# Editing a minibinder against a Chitinimonas nuclease

The target is a nuclease from Chitinimonas.

Target sequence: MKLATLSSHLLKARSWYCGLALLAIITATGYTFWPDEAPKAHLPIAAGNTLQGRVIEVLDGDTLDLIATNSHTYRVRLSYVDAPERDQPYGPLARQNLEQLLIGKQVLVLVHGQDKYGRLLGEVSRNGQDISEMQLQSGVAWHYLFFAQKQQDARQFARYQQLEETARQQGIGLWQDSQAEAPWDFRRKQHG

Starting binder: MPVSREDLDEIERRLQAVLSTLYEILREKGDDDDDDDGHRNPLYQAINYVRKALDEVYAMKRAQ

Backbone model:
């Protein structure tokens, strides 16, 4: 067995492992509220591919449904941000902000992975604008360090960090409340 | 006596420096195993508490 072959295998495994880690973390944090069946839960889209579609529903501040150009419906979770839960303070504000940005609009999704319930995890953009950045700028989402520090490009990490920090400094959106609870802490209390 | 703007700026600078150090440690020595069961990492909690302290400082500065 040649070392070059083994080395190539390890690199592919590390990349694939990173994708699995992202999916596992989402399910491990107890994000299990599924009011509707995830459309086409068994229809995979490989990480690194791009999907284009029209947003038909916004479920909360970091989750949306779109109908893709292949005529399939997908549920998409924004990468690297975490918005307040639907029943959490500022949850309706975060959802409304995402609706105002995206409902009825064509978007591009850079797929990072797919969770075990069939949701796509990815970067969503409209007209070249990164939607996770917009949610951070509007003070309706946290930069989600648990995923981001492991997976996010360092330059993009710094950009998201700065956007959140600016929103915090200016008291924008949920940051008007210095006691606002992070969604991962809110979820933890819900599951004990 | 109200906390001066100068004091708040100094406090902010020091908290930002702590936060920067915590991020550096996180990126260098952070959990390299993703814990599928949602294990809480004390380093993330430390970061969260420093950010909450900064949020109070920001609120005090806005009130001035």
């Amino acid at each position: 067995m040649k070392l070059a072959t083994l080395s190539s295998h390890l690199l592919k495994a590390r990349s694939w492992y990173c994708g699995l880690a992202l999916l596992a973390i989402i399910t491990a944090t107890g994000y299990t509220f599924w009011p509707d069946e995830a459309p086409k839960a068994h229809l995979p889209i490989a990480a690194g591919n791009t999907l284009q579609g029209r947003v038909i529903e916004v479920l909360d501040g970091d989750t949306l449904d779109l109908i893709a150009t292949n005529s399939h419906t997908y549920r998409v979770r924004l990468s690297y941000v975490d918005a307040p839960e639907r029943d959490q303070p500022y949850g309706p504000l975060a959802r409304q902000n995402l609706e105002q940005l995206l409902i009825g609009k064509q978007v591009l999704v850079l797929v990072h992975g797919q969770d075990k319930y069939g949701r796509l995890l990815g970067e969503v953009s409209r007209n070249g604008q990164d939607i996770s950045e917009m949610q951070l700028q509007s003070g309706v989402a946290w930069h989600y360090l648990f995923f981001a520090q492991k997976q996010q490009d360092a330059r993009q990490f710094a950009r998201y960090q700065q956007l959140e920090e600016t929103a915090r400094q200016q008291g924008i959106g949920l940051w008007q409340d210095s006691q606002a609870e992070a969604p991962w802490d809110f979820r933890r209390k819900q599951h004990g | 006596m109200p906390v001066s703007r100068e004091d708040l700026d100094e406090i902010e600078r020091r908290l930002q420096a702590v936060l920067s150090t915590l991020y550096e440690i996180l990126r260098e020595k952070g959990d390299d195993d993703d814990d599928d069961d949602g294990h809480r990492n004390p380093l993330y909690q430390a970061i969260n508490y420093v950010r909450k302290a900064l949020d109070e400082v920001y609120a005090m500065k806005r009130a001035q």

Nothing here was measured; all structures and binding effects are computational predictions.

## Mutant 1: L54P+A59T

The predicted effect of L54P+A59T on binding is strongly negative. In the binder's third helix, Leu54 and Ala59 only graze target Glu165 and Ser178, yet the mutant finds no reliable pose. Proline probably disrupts the helix, though neither edit is tested alone.

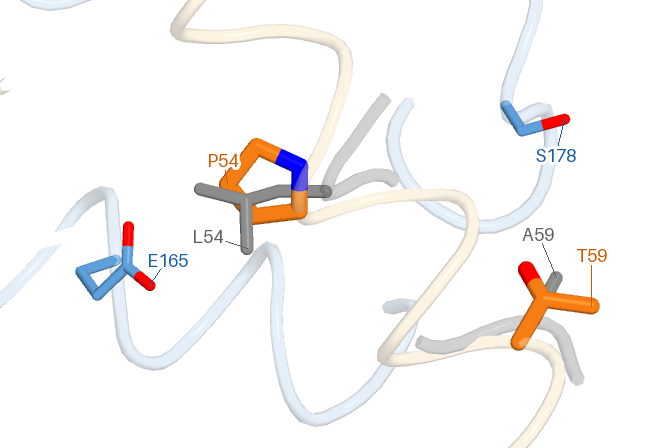
L54P+A59T near Glu165 and Ser178, with old side chains gray, new ones orange and target residues blue. Dashes in these pictures mark polar contacts in a single prediction; the text follows the consensus of the predictions, so the two can differ.

## Mutant 2: Y23R+D36E

Applied to the current lead, Y23R+D36E is predicted to disfavor binding heavily. First-helix Tyr23 rests against target Leu145 and Gln161, while arginine keeps only Gln161. Second-helix position 36 makes no lasting contact either way. The pose shifts, and binder Arg27 and Tyr44 leave target Phe157 and Gln149, respectively. The edits' shares are unresolved.

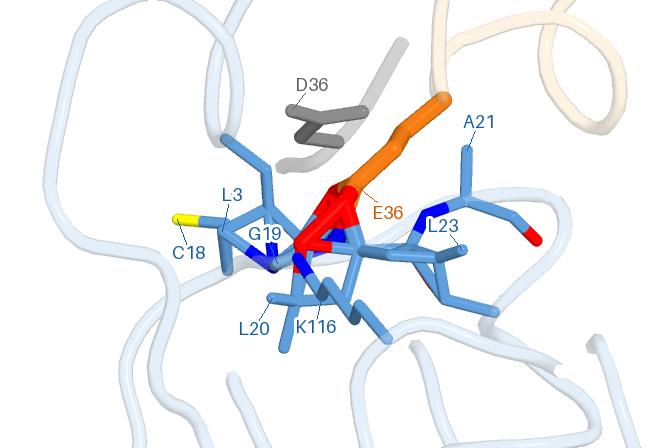
D36E with target residues including Leu20, Leu23 and Lys116.

## Mutant 3: D55A

D55A appears, in the model, to impair binding severely. Third-helix Asp55 forms a salt bridge with target Arg168 and lies against Ser178. Alanine leaves no dependable pose, suggesting that this charge pair anchors the helix.

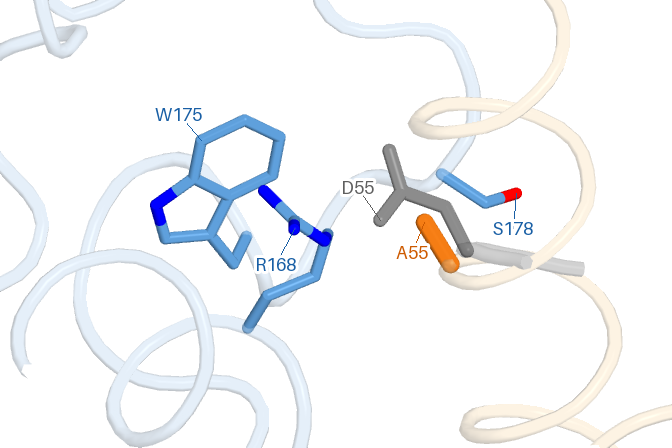
D55A near target Arg168, Trp175 and Ser178.

## Mutant 4: E12Q+R51Q

The binder bearing E12Q+R51Q is predicted to stick better than the current lead, and replaces it. First-helix position 12 only brushes target Gln169, before and after. Third-helix Arg51 forms salt bridges with target Glu164 and Glu165 but crowds the positive Arg168. Neutral Gln51 hydrogen-bonds to Glu164 and Arg168 instead. Relieved repulsion is a plausible explanation, although Gln12 may contribute.

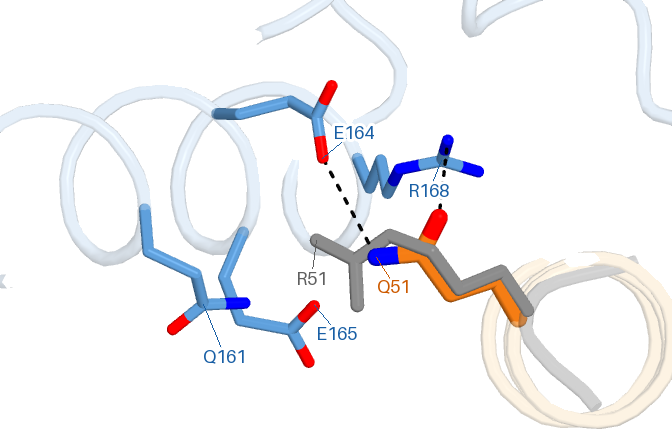
R51Q near target Glu164, Glu165 and Arg168.

## Mutant 5: Y44M+R62Y

When Y44M+R62Y goes into the binder, computed affinity falls. Early in the third helix, Met44 touches target Phe146 and Gln149 but lacks tyrosine's Leu145 contact and hydrogen bond to Gln149. Near the binder's C-terminus, Arg62 hydrogen-bonds to the backbone of target Arg168 and Gln169 and lies against Gln170 and Gly171. Tyr62 keeps only the Gln169 bond.

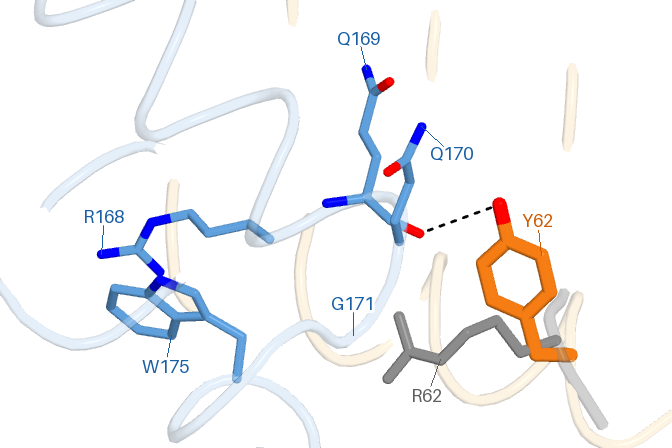
R62Y near target Arg168, Gln169 and Gly171.

## Mutant 6: R62H

The modelled interface after R62H is plausibly less stable. Histidine, like tyrosine, retains only the bond to the target's Gln169 backbone. Arginine's reach and multiple hydrogen-bond donors probably suit the carbonyls exposed at this end of the target helix.

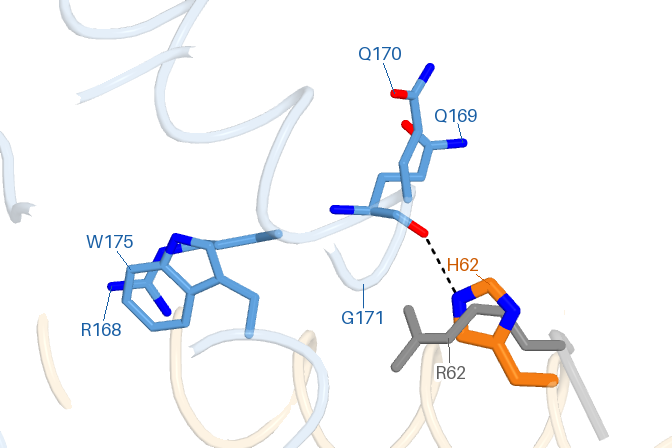
R62H near target Arg168, Gln169 and Gly171.

## Mutant 7: K52E

The computed effect of K52E on binding is negative. Neither residue at this third-helix position holds a target contact. A hydrogen bond to target Glu165 passes from binder Gln16 to Gln51, which does not clearly explain the decline.

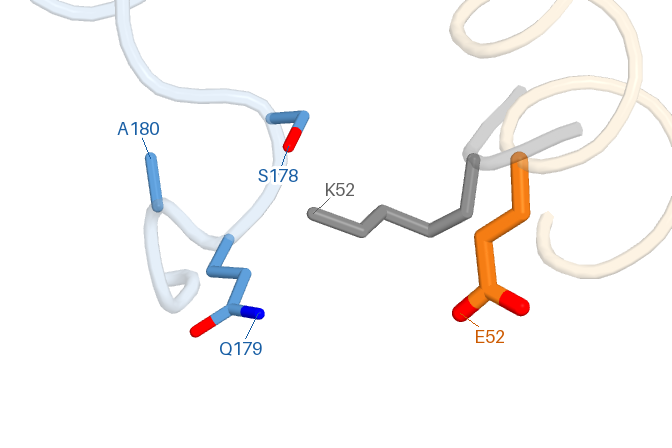
K52E with target Ser178, Gln179 and Ala180.

## Mutant 8: Y58V

Y58V sharply disfavors predicted binding. Third-helix Tyr58 lies across target Glu165, Arg168 and Gln169 and hydrogen-bonds to Glu165. With valine, no convincing pose emerges. Its short, branched side chain presumably cannot cover that surface, and it has no hydroxyl to offer.

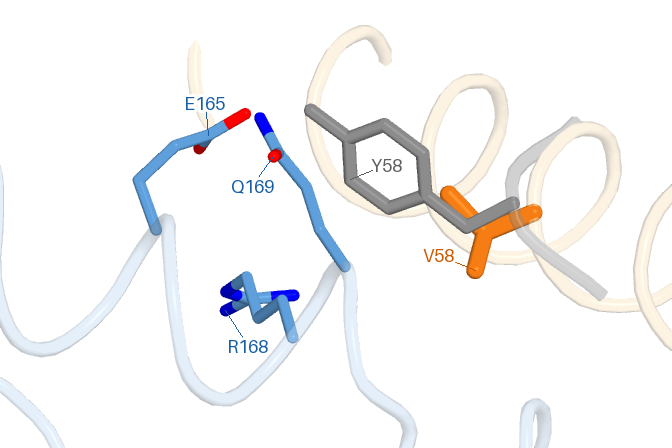
Y58V near target Glu165, Arg168 and Gln169.

## Mutant 9: R40H+I47S

R40H+I47S appears to impair modelled binding. In the second helix, His40 removes a like-charge encounter with target Arg188 but adds no contact. In the third, Ser47 gives up isoleucine's packing against target Leu145, and binder Leu26 also leaves target Gln149. The lost packing may outweigh any electrostatic relief.

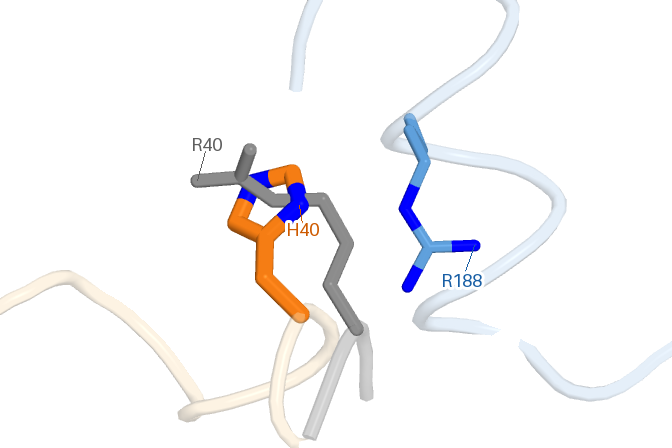
R40H near target Arg188.

## Mutant 10: L26M+D37N+Y44Q

The binder bearing L26M+D37N+Y44Q is expected to stick about as well as the current lead, which stays. First-helix Met26 keeps leucine's contacts with target Leu145 and Gln149 and adds Phe157. Position 37 remains uninvolved. Gln44 still lies against target Leu145 and Phe146 but loses the Gln149 hydrogen bond. Gain and loss may cancel.

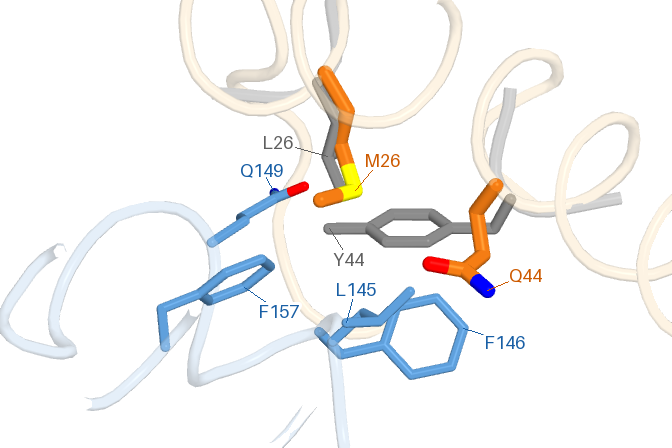
L26M+Y44Q near target Leu145, Phe146, Gln149 and Phe157.

## Mutant 11: D33S+D35E+V50T

With D33S+D35E+V50T in the binder, predicted affinity rises, making this the current lead. Loop residue Asp33 only skims target Phe146, whereas Ser33 hydrogen-bonds through its backbone to target Lys150. Second-helix position 35 goes from no contact to grazing Phe146, and third-helix position 50 stays out of contact. Binder Asp31 gains a backbone hydrogen bond to target Gln149, while Asp34 loses its salt bridge to Lys150. The acidic loop may sit more comfortably, but no single edit can be credited.

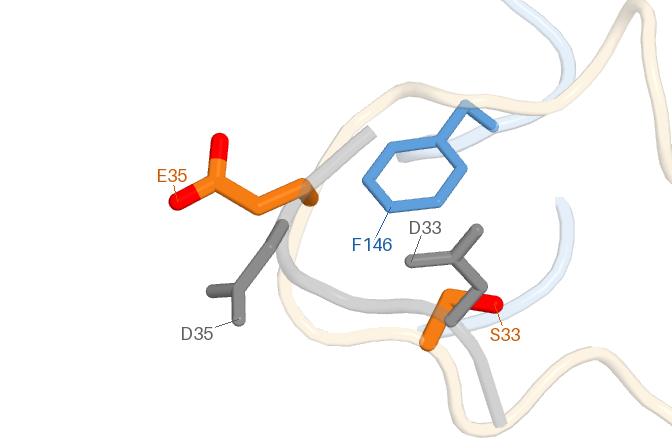
D33S+D35E near target Phe146.

## Mutant 12: D36E

The computed interface after D36E is plausibly about as stable as before, and the edit is dropped. Binder Asp36 now hydrogen-bonds to target Tyr144 and rests against Tyr144 and Phe146. Glu36 loses these contacts, but neighboring Glu35 takes up the hydrogen bond and the Phe146 packing, which probably compensates.

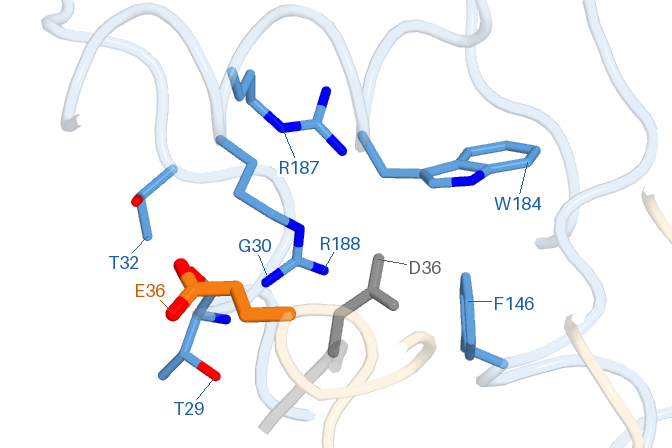
D36E with target residues including Phe146, Trp184, Arg187 and Arg188.

## Mutant 13: G38F

The predicted effect of G38F on binding is strongly positive, and it joins the current lead. Second-helix Gly38 scarcely reaches target Arg188, while Phe38 settles against target Leu145, Phe146 and Gln149. Burying this largely hydrophobic patch under a ring likely drives the gain. Binder Glu35 also engages target Tyr144, although it nears the like-charged Asp82. The gain comes even though binder Ser33, Tyr44 and Ile47 lose contact with target Lys150, Phe146 and Leu145, respectively.

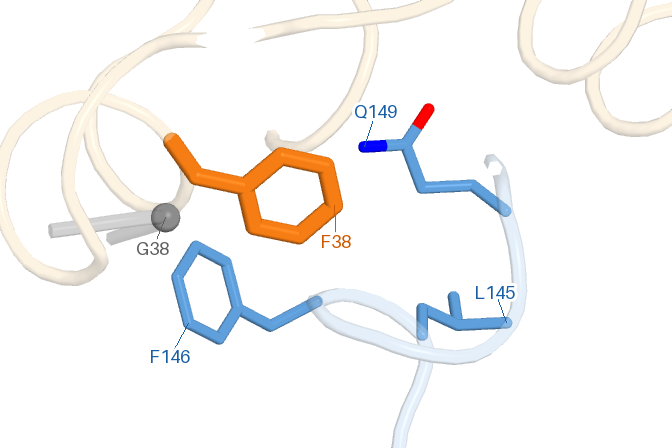
G38F near target Leu145, Phe146 and Gln149.

## Mutant 14: Y23R+Y44F

Applied to the current lead, Y23R+Y44F is roughly binding-neutral in the prediction and is not kept. Arg23 stays against target Phe157 and Gln161 but loses tyrosine's Leu145 packing and Gln161 hydrogen bond. Phe44 keeps target Leu145 and adds Trp184, while binder Ile47 returns to Leu145. These gains may offset the losses at position 23.

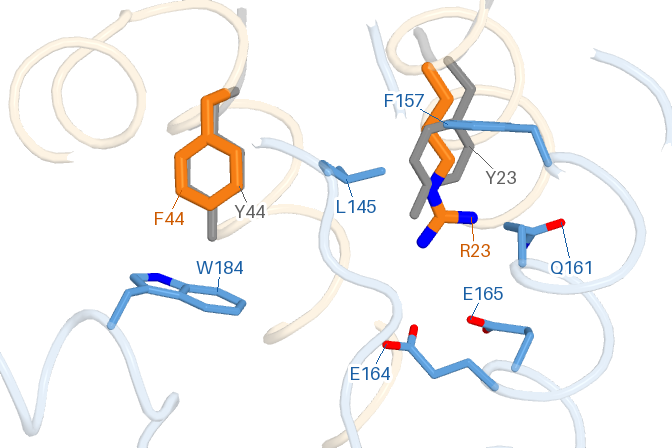
Y23R+Y44F near target Leu145, Phe157, Gln161 and Trp184.

## Mutant 15: Y58R

Y58R appears to weaken computed binding. Arginine forms a salt bridge with target Glu165 and still touches Gln169, but loses the ring's packing against Glu165 and Arg168. Binder Arg62 also lets go of target Arg168 and Gly171. Together with the valine result, this suggests that position 58 depends on broad coverage, which a charge pair cannot replace.

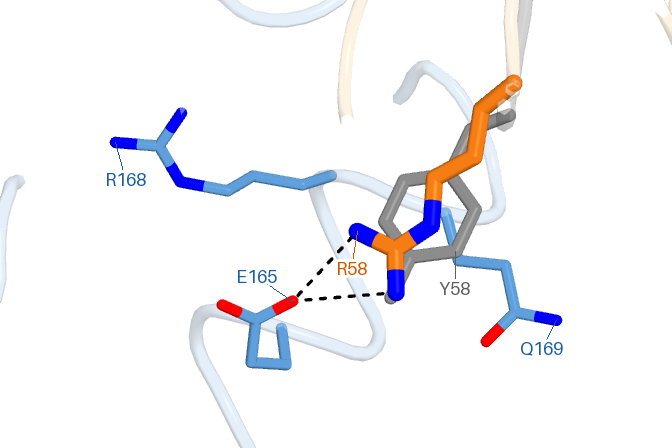
Y58R near target Glu165, Arg168 and Gln169.

## Mutant 16: Y23R+E35L

The binder bearing Y23R+E35L is predicted to stick less well than the current lead. Arg23 again loses target Leu145 and the Gln161 hydrogen bond, and this time binder Tyr44 also leaves Leu145. Leu35 escapes target Asp82 and keeps Phe146, but forfeits glutamate's Tyr144 contacts and Arg187 salt bridge. Either edit could be responsible.

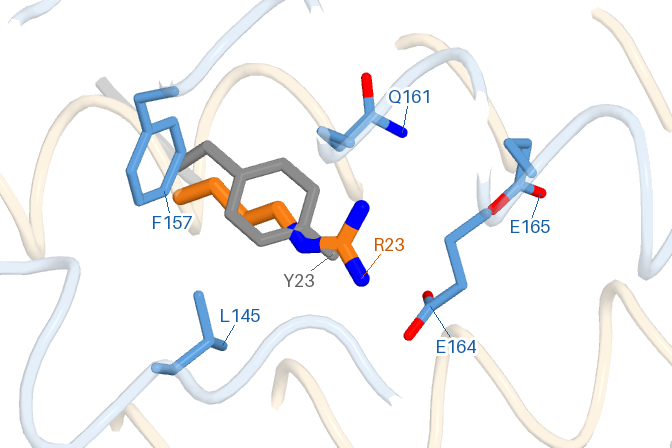
Y23R near target Leu145, Phe157 and Gln161.

## Mutant 17: F38A+H39R+D55S

When F38A+H39R+D55S goes into the binder, expected affinity falls steeply. Ala38 retains only target Phe146. Second-helix His39 packs against and hydrogen-bonds to target Trp184, whereas Arg39 sits against the like-charged Arg188. Ser55 reduces the salt bridge with target Arg168 to a hydrogen bond. All three plausibly hurt, consistent with the single edits at positions 38 and 55.

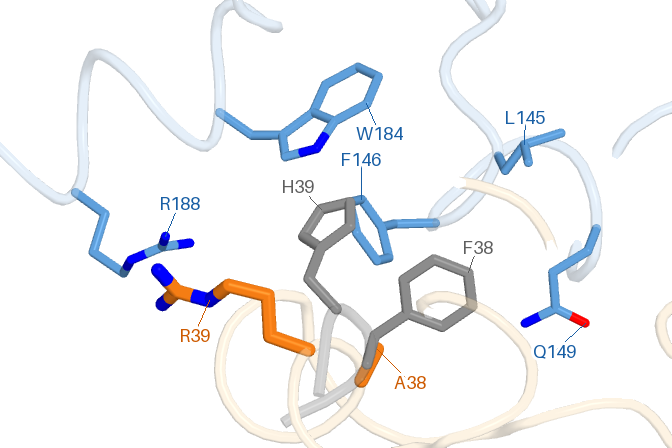
F38A+H39R near target Leu145, Phe146, Trp184 and Arg188.

## The final design

The best design is mutant 13, carrying E12Q+D33S+D35E+G38F+V50T+R51Q. It is predicted to bind far better than the start, with a confidently modelled interface.

Final binder: MPVSREDLDEIQRRLQAVLSTLYEILREKGDDSDEDDFHRNPLYQAINYTQKALDEVYAMKRAQ

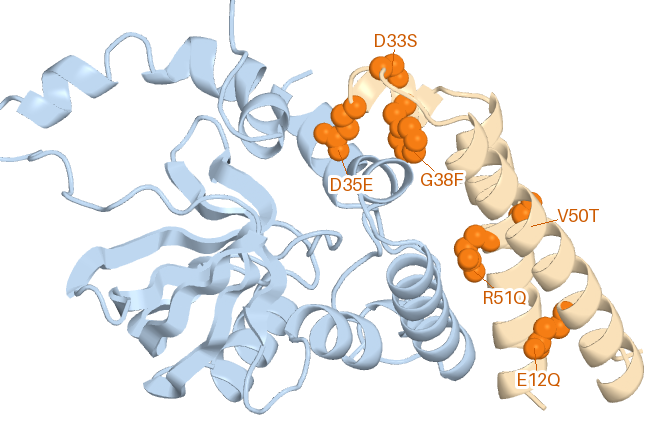
The final complex, with the target pale blue, the binder pale orange and side chains that differ from the start as orange spheres.

## What the predictions favor

At the target's Leu145, Phe146 and Gln149 patch, the predictions favor a large hydrophobic side chain, with binder Phe38 giving the clearest gain. Binder Tyr23, Leu26, Arg27 and Tyr44 extend the packing across this patch and toward target Phe157, although positions 23, 26 and 44 tolerate changes in some combinations.

Along the target helix from Glu165 to Gln169, single edits support an acid at binder position 55 for Arg168, tyrosine at 58 for packing and hydrogen bonding, and arginine at 62 for the backbone. With less direct evidence, the predictions favor neutral glutamine at binder position 51, glutamate at 35 for target Tyr144 and Arg187, and histidine at 39 for target Trp184.

They argue against shrinking binder residues 38, 55, 58 or 62, and against reversing the charge at 52. Proline within the third helix and added positive charge beside target Arg168 or Arg188 also look best avoided.